Redesigning a minibinder against Pcc1

The target was the transcription factor Pcc1 from the TACK group.

Target sequence: MNYGARIEINFIDDRYAKLVYASLSPDMNFKYETLAASIMLDGNRVICRIDSEDMSKLKGVLNSLLRLLKVISDLSVV

Starting binder sequence: NKNKNSNQIITLELSSDNKKVKLKLKAKDISIKMIYVLIYVLFKEFEELEEEGIEEEEIDIDEEDFEDLEEAVLESKDDDDFDFDLFEELLSN

Here is the predicted structure of the unmutated complex.
């Protein structure tokens, strides 16, 4: 059984979307065994896809994504 | 601030085989806390869908629902694989 998660965020500001995409890319583009993650930028949309045969590993990647998003948010001075 | 409409949209989907749950939130300003809550809800709805044998579910969530959803997350703090320490940090900010 293979689980797939997809997260699409439409940001108001395309510059911020680009920042989020660039900040997430090093950790959200990989394939290791049956666990895979990819991230795309389409204008102001950031699209993250995660695939895993293991639900716990899928949740683990999502926890990491949330942690990264918090770091990006904390470091953004606007 | 410069956008008068609720134009931010977040879409989340969790799928396996022929089963799928999709959540959609349209809001003026989407916070990391809101994304956390949505992911939590996504997985809970998927578990329920699996238990009931339902194939697909699509749920539209409003900003007004979040106080109740946040409370649900707090009440389940010993639950599952989710990073509750992160959630507490998000509440503090």
């Amino acid at each position: 059984m293979n689980y797939g998660a997809r997260i699409e965020i439409n940001f108001i500001d395309d510059r911020y979307a680009k920042l989020v995409y660039a900040s997430l890319s090093p950790d959200m583009n990989f394939k290791y065994e049956t666990l895979a993650a990819s991230i795309m930028l389409d204008g102001n949309r950031v699209i993250c896809r995660i695939d895993s045969e293991d639900m716990s590993k899928l949740k683990g990647v999502l926890n990491s994504l949330l942690r990264l998003l918090k770091v990006i948010s904390d470091l953004s001075v606007v | 601030n410069k956008n008068k409409n609720s134009n931010q949209i977040i879409t989340l989907e969790l799928s396996s085989d022929n089963k799928k749950v999709k959540l959609k939130l349209k809001a003026k300003d989407i916070s990391i806390k809101m994304i956390y809550v949505l992911i939590y809800v996504l997985f809970k709805e998927f578990e329920e869908l699996e238990e009931e044998g339902i194939e697909e579910e699509e749920i539209d969530i409003d900003e007004e629902d979040f106080e109740d959803l946040e409370e649900a997350v707090l009440e389940s703090k010993d639950d599952d694989d989710f990073d509750f320490d992160l959630f507490e940090e998000l509440l503090s900010n």

All structures and binding outcomes described here came from a structure prediction model, and none was measured.

The first design made the binder substitutions N3→W and F46→K. N3 sat in a loop with no lasting target contact, while F46, in helix 1, rested against the target's Y3 and M55. This design was predicted to bind far worse than the start, which remained the current lead. W3 reached the target's F11, Y16 and L69, but K46 held no contact, and binder S15 and S16 lost hydrogen bonds to the backbone of target G4 and N2. Lysine probably suited the hydrophobic patch poorly, though the tryptophan may also have contributed.

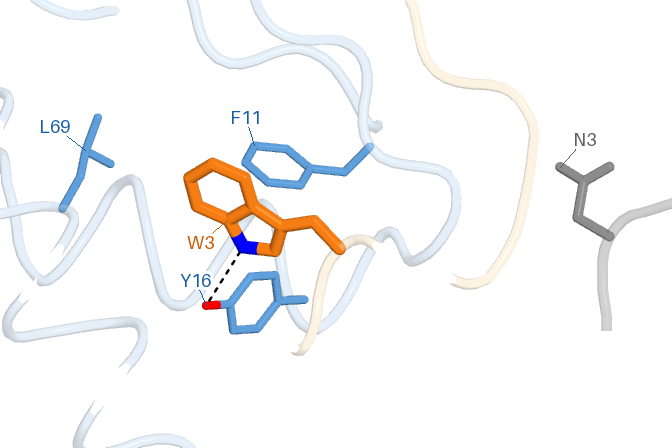
N3→W near target F11, Y16 and L69, with the old binder overlaid on the new pose, the old side chain gray, the new one orange and target residues blue. Throughout, dashed lines are the polar contacts of just the one model drawn; the text goes by what most predictions agree on, which may be fewer bonds.

The next design tried I9→T and L12→V in strand 1. I9 had paired backbone to backbone with target N10 and leaned against it, and L12 had touched target I7. The pair was predicted to bind better and became the current lead. T9 kept the pairing and added a hydrogen bond to target N10, while V12 still met target I7, although binder F46 slipped off target M55. Threonine is a natural partner for asparagine, and both new residues are beta-branched, which favors a strand. Either substitution could have supplied the gain.

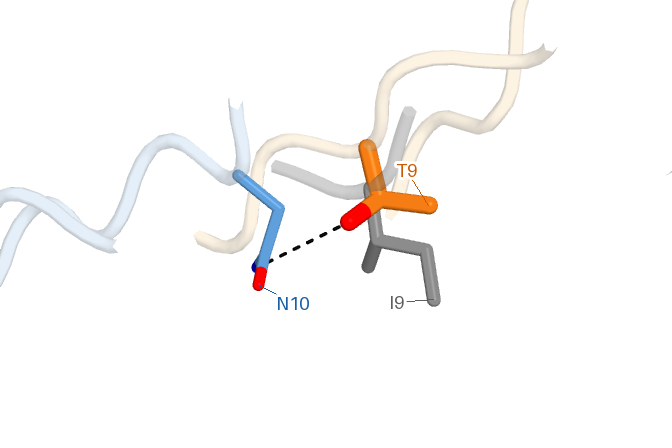
I9→T beside target N10.

On that lead came S16→P, F43→M and E89→R. In strand 1, S16 had hydrogen-bonded to the backbone of target N2 and touched target Y3. F43 in helix 1 had nestled among the target's M55, L58, K59 and L62, and E89 in helix 3 had formed a salt bridge with target R67. A much weaker binder was expected, so the lead stood. The pose shifted, P16 and R89 had no stable contacts, and M43 lay against target L62, N63 and L66. Each change had a plausible cost: proline restricts a strand's backbone, methionine lacks the broad ring, and arginine puts a positive charge near the target's R67.

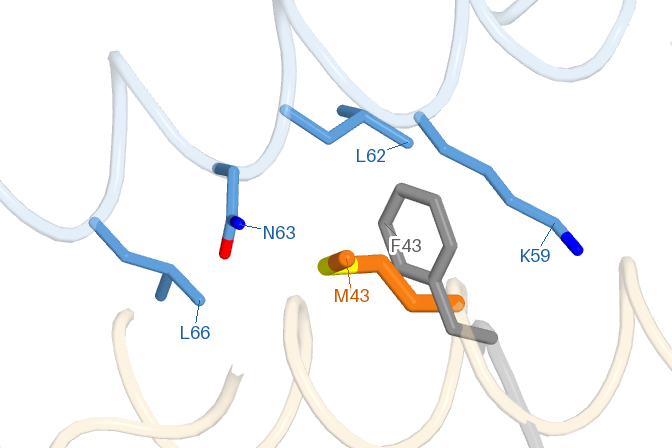
F43→M with target K59, L62, N63 and L66, the old binder overlaid on the new pose.

Another design combined the reversal T9→I with N93→Q. T9 had been hydrogen-bonded to target N10, and N93, at the binder's C-terminus, had no regular partner. Predicted binding was about the same, and neither change was kept. I9 retained only the backbone pairing, while the longer Q93 made a hydrogen bond to target D74. Either threonine's extra bond mattered little or the new one made up for it.

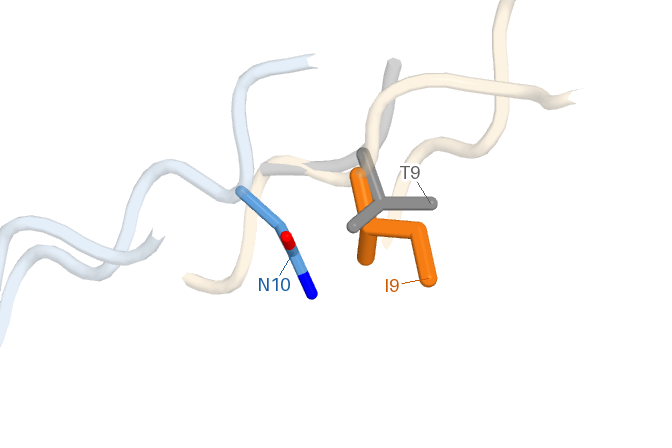
T9→I next to target N10.

V12→F and D85→W followed. V12 had sat against target I7, and D85 in helix 3 had only grazed target R67. By the model, this design was far less likely to bind, and it was dropped. F12 still touched target I7 and W85 lay along target R67, but the binder's loop residue D81 lost contacts with target S56, K59 and N63. One reading is that the added bulk changed how the binder seated, at the loop's expense, although the two rings were not tested separately.

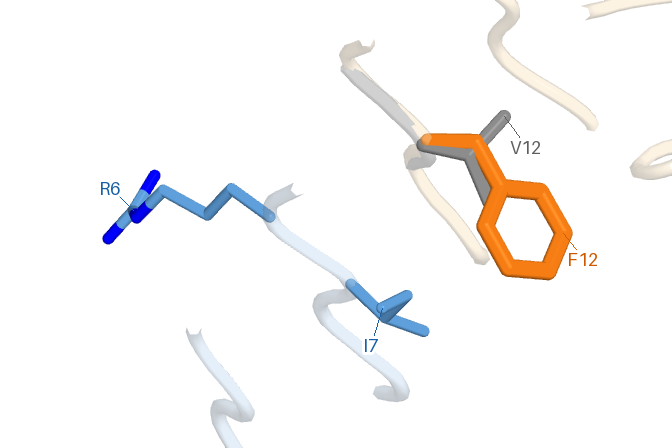
V12→F with target R6 and I7.

Next were E13→D, S15→T and L86→V. In strand 1, E13 and S15 had made backbone hydrogen bonds with target R6 and G4, and L86 in helix 3 had touched target L66 and R67. The combination was predicted to bind worse and was set aside. Both backbone pairings survived, but V86 no longer reached target L66, and binder E89 lost its salt bridge to target R67. Valine is shorter than leucine and less comfortable in a helix, and aspartate is a poor strand former, so either may have hurt.

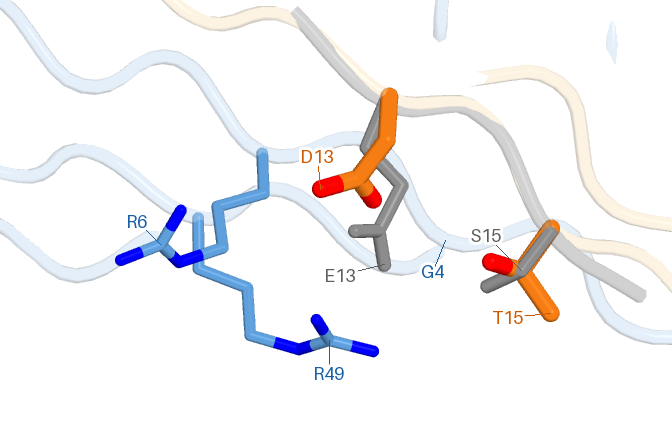
S15→T and E13→D with target G4, R6 and R49.

I32→T was then paired with F82→M. I32 in helix 1 had covered the target's L69, K70 and S73, and F82, in the loop before helix 3, had rested on target K59. The model found binding about equally likely, and the lead was unchanged. T32 kept contact with target L69 and K70, and M82 with target K59, although binder D81 lost its salt bridge to that lysine. Both replacements apparently retained enough nonpolar surface for these spots.

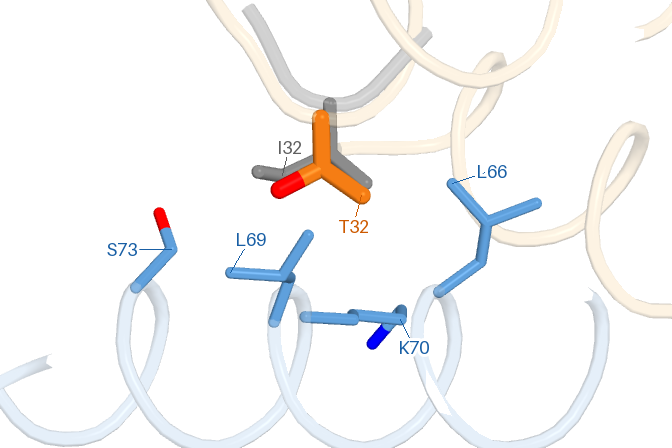
I32→T among target L66, L69, K70 and S73.

E13→D returned, this time with F43→Q. E13 had paired with the backbone of target R6, and F43 had filled the patch formed by target M55, L58, K59 and L62. The result was expected to be a far weaker binder and was not kept. D13 preserved the pairing, but Q43 merely brushed target K59, and binder D83 lost its hold on target N63. A polar amide was probably a poor replacement for a ring on this greasy surface, though the aspartate may have shared the blame.

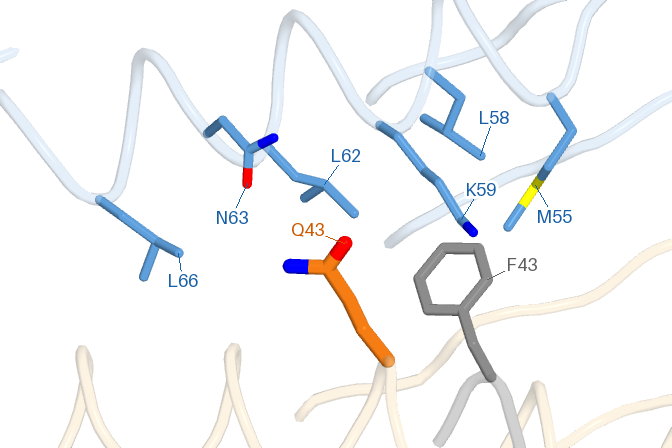
F43→Q with target M55, L58, K59, L62, N63 and L66.

The following design carried F43→L and F82→W. Both phenylalanines had touched target K59, with F43 also contacting target M55, L58 and L62. It was predicted to bind about as well as the current lead, which stayed in place. L43 reached only target K59, whereas W82 spread across target K59, L62, N63 and L66. The large indole may have made up for the packing that leucine gave away.

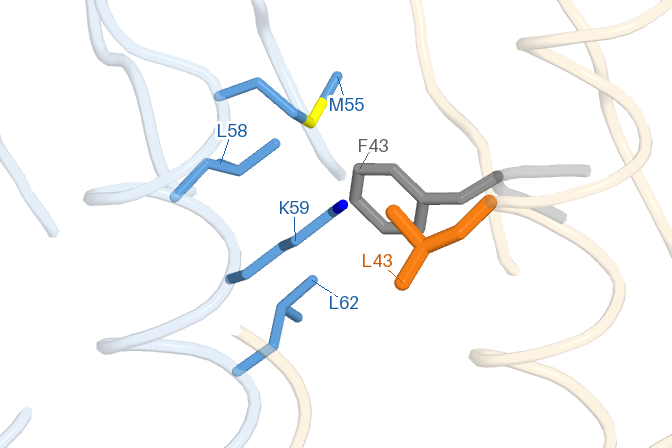
F43→L with target M55, L58, K59 and L62.

Then came D17→E and E89→L. The loop residue D17 had lightly touched target M1 and N2, and E89 had been salt-bridged to target R67. This design was less likely to bind, by the model, and was discarded. E17 only skimmed target N2, L89 found no steady partner, and binder S16 and D81 lost hydrogen bonds to target N2 and S56. The missing charge pair was a likely cause, consistent with the earlier design containing E89→R.

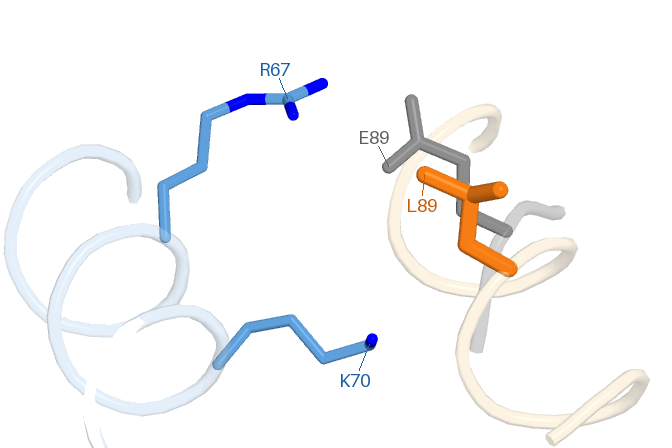
E89→L near target R67 and K70.

F46→Y and D81→A were tried together. In the current lead, F46 made only glancing contact with target Y3, while D81 had a hydrogen bond to target S56, a salt bridge with target K59 and a backbone hydrogen bond to target N63. The prediction was for worse binding, so the lead held. Y46 gained contact with target M55, but A81 kept only some packing against target K59, and binder S16 lost its bond to target N2. Loosening of the loop may have been responsible, though an effect of the tyrosine could not be excluded.

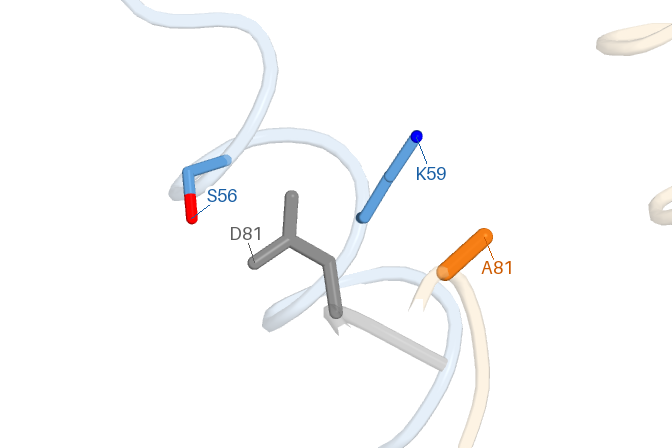
D81→A beside target S56 and K59.

The next design combined D17→M, D81→G and N93→Q. D17 had grazed target M1 and N2, D81 had engaged target S56, K59 and N63, and N93 had no lasting contact. It was expected to be a stronger binder and became the current lead, with all three substitutions carried forward. M17 remained peripheral, G81 kept the backbone hydrogen bond to target N63, and Q93 bonded to target D74. Binder D80 gained a backbone hydrogen bond to target K59, and binder Q8 and I35 picked up target F11 and I9, while binder T9 lost its extra bond to target N10. Glycine's flexibility may have let the loop settle in a way alanine did not allow. Still, no substitution was isolated, and N93→Q had already appeared in a design with no net gain.

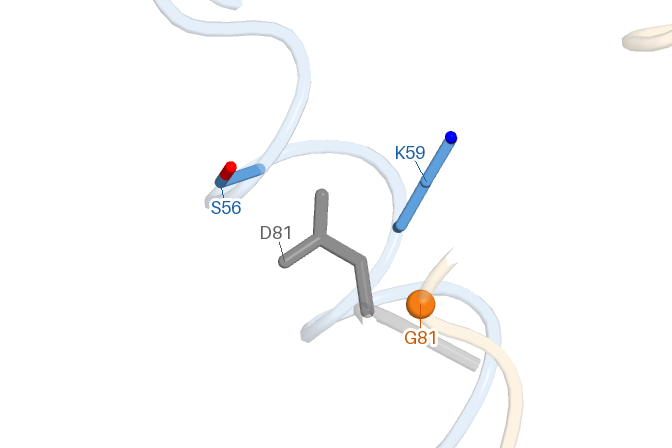
D81→G beside target S56 and K59.

D60→E and D80→F were made on this new lead. D60 in strand 3 had no stable target contact, and D80 had held target K59 through both a backbone hydrogen bond and a salt bridge. Predicted binding hardly changed, and neither was adopted. E60 stayed out of contact, and F80 kept the backbone bond without the salt bridge, suggesting that this charge pair was dispensable.

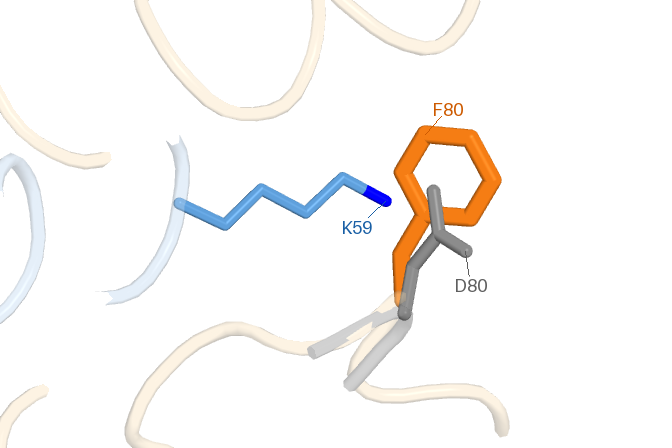
D80→F with target K59.

S6→N was then combined with F43→L. S6, in the N-terminal loop, had just brushed target I12, and F43 still lay among target M55, L58, K59 and L62. The design was predicted to bind worse and was not retained. N6 was as marginal as the serine, while L43 again touched only target K59. New contacts elsewhere, including binder F46 with target Y3 and binder F82 with target L66, apparently did not compensate. With no tryptophan at binder position 82, the smaller side chain at 43 was the likelier cause.

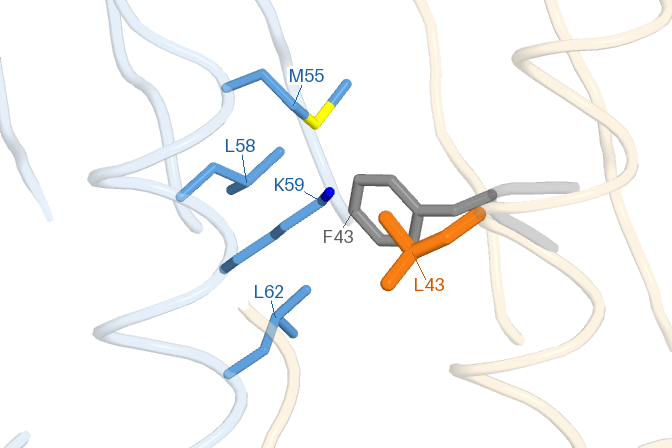
F43→L shown against target M55, L58, K59 and L62.

Another design brought together S6→E, Y36→V and F82→L. S6 had lightly touched target I12, Y36 in helix 1 had leaned on target L66, and F82 had contacted target K59 and L62. A weaker binder was expected, and the lead stayed. E6 and V36 kept their predecessors' partners, but L82 lost target L62, and binder F43 lost target L58. Replacing two aromatic rings with smaller side chains probably thinned the packing along the target helix.

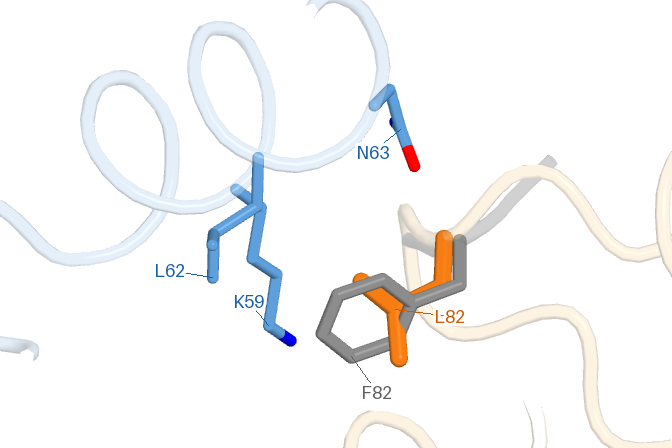
F82→L with target K59, L62 and N63.

I10→L was tested alongside F43→L. I10 in strand 1 had made only slight contact with target E8, and F43 had occupied its usual place against target M55, L58, K59 and L62. By the model, this design was much less likely to bind than the current lead. L10 skimmed target I7, E8 and I9, and L43 retained only target K59. Binder I35 and F82 lost target I9 and L62, respectively. Loss of the ring probably hurt again, and removing a beta-branched strand residue may have added to it, but the contacts did not fully explain the size of the drop.

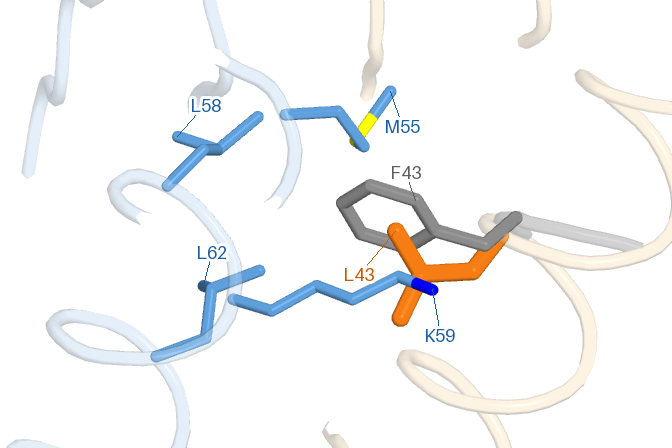
F43→L and the target's M55, L58, K59 and L62.

The best design overall carried I9→T, L12→V, D17→M, D81→G and N93→Q. It was predicted to bind better than the start, and its interface was modelled with confidence.

Final binder sequence: NKNKNSNQTITVELSSMNKKVKLKLKAKDISIKMIYVLIYVLFKEFEELEEEGIEEEEIDIDEEDFEDLEEAVLESKDDDGFDFDLFEELLSQ

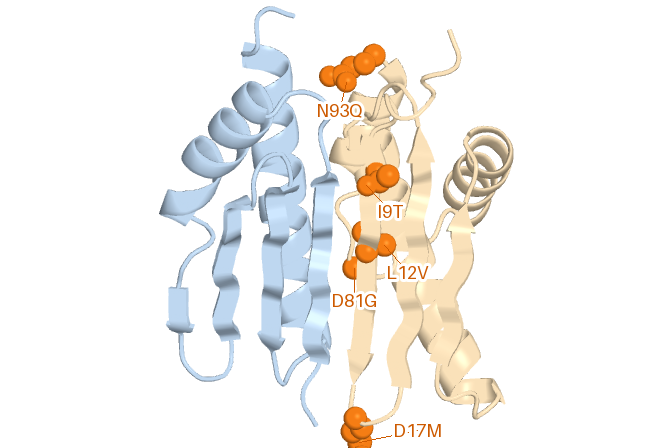
The final complex, with the target pale blue, the binder pale orange and the side chains that differ from the start as orange spheres.

The predictions favored a binder that paired strand 1 with the edge of Pcc1's sheet and covered the neighboring helix with hydrophobic side chains. Because substitutions always came in groups, the preferences at single positions are inferences. Binder positions 9, 11, 13 and 15 made the backbone pairing with target N10, E8, R6 and G4. Threonine or isoleucine suited position 9 and a compact valine suited 12, whereas designs with leucine at 10, phenylalanine at 12, aspartate at 13 or proline at 16 fared worse.

Along the target helix, binder I32, I35, Y36, I39, F43, F82, L86 and L90 supplied the packing, with threonine tolerated at 32. The clearest preference was for phenylalanine at 43: every design that replaced it was predicted to bind worse, except the one pairing leucine there with tryptophan at 82. The best model also had glycine at binder position 81, in a loop whose backbone bonded to target K59 and N63, along with acidic residues at 83 and 89 facing target R67 and a glutamine at 93 reaching target D74. The predictions generally went against designs that put polar or charged side chains at binder positions 43 or 46, shrank those at 36 or 86, or removed the negative charge at 89.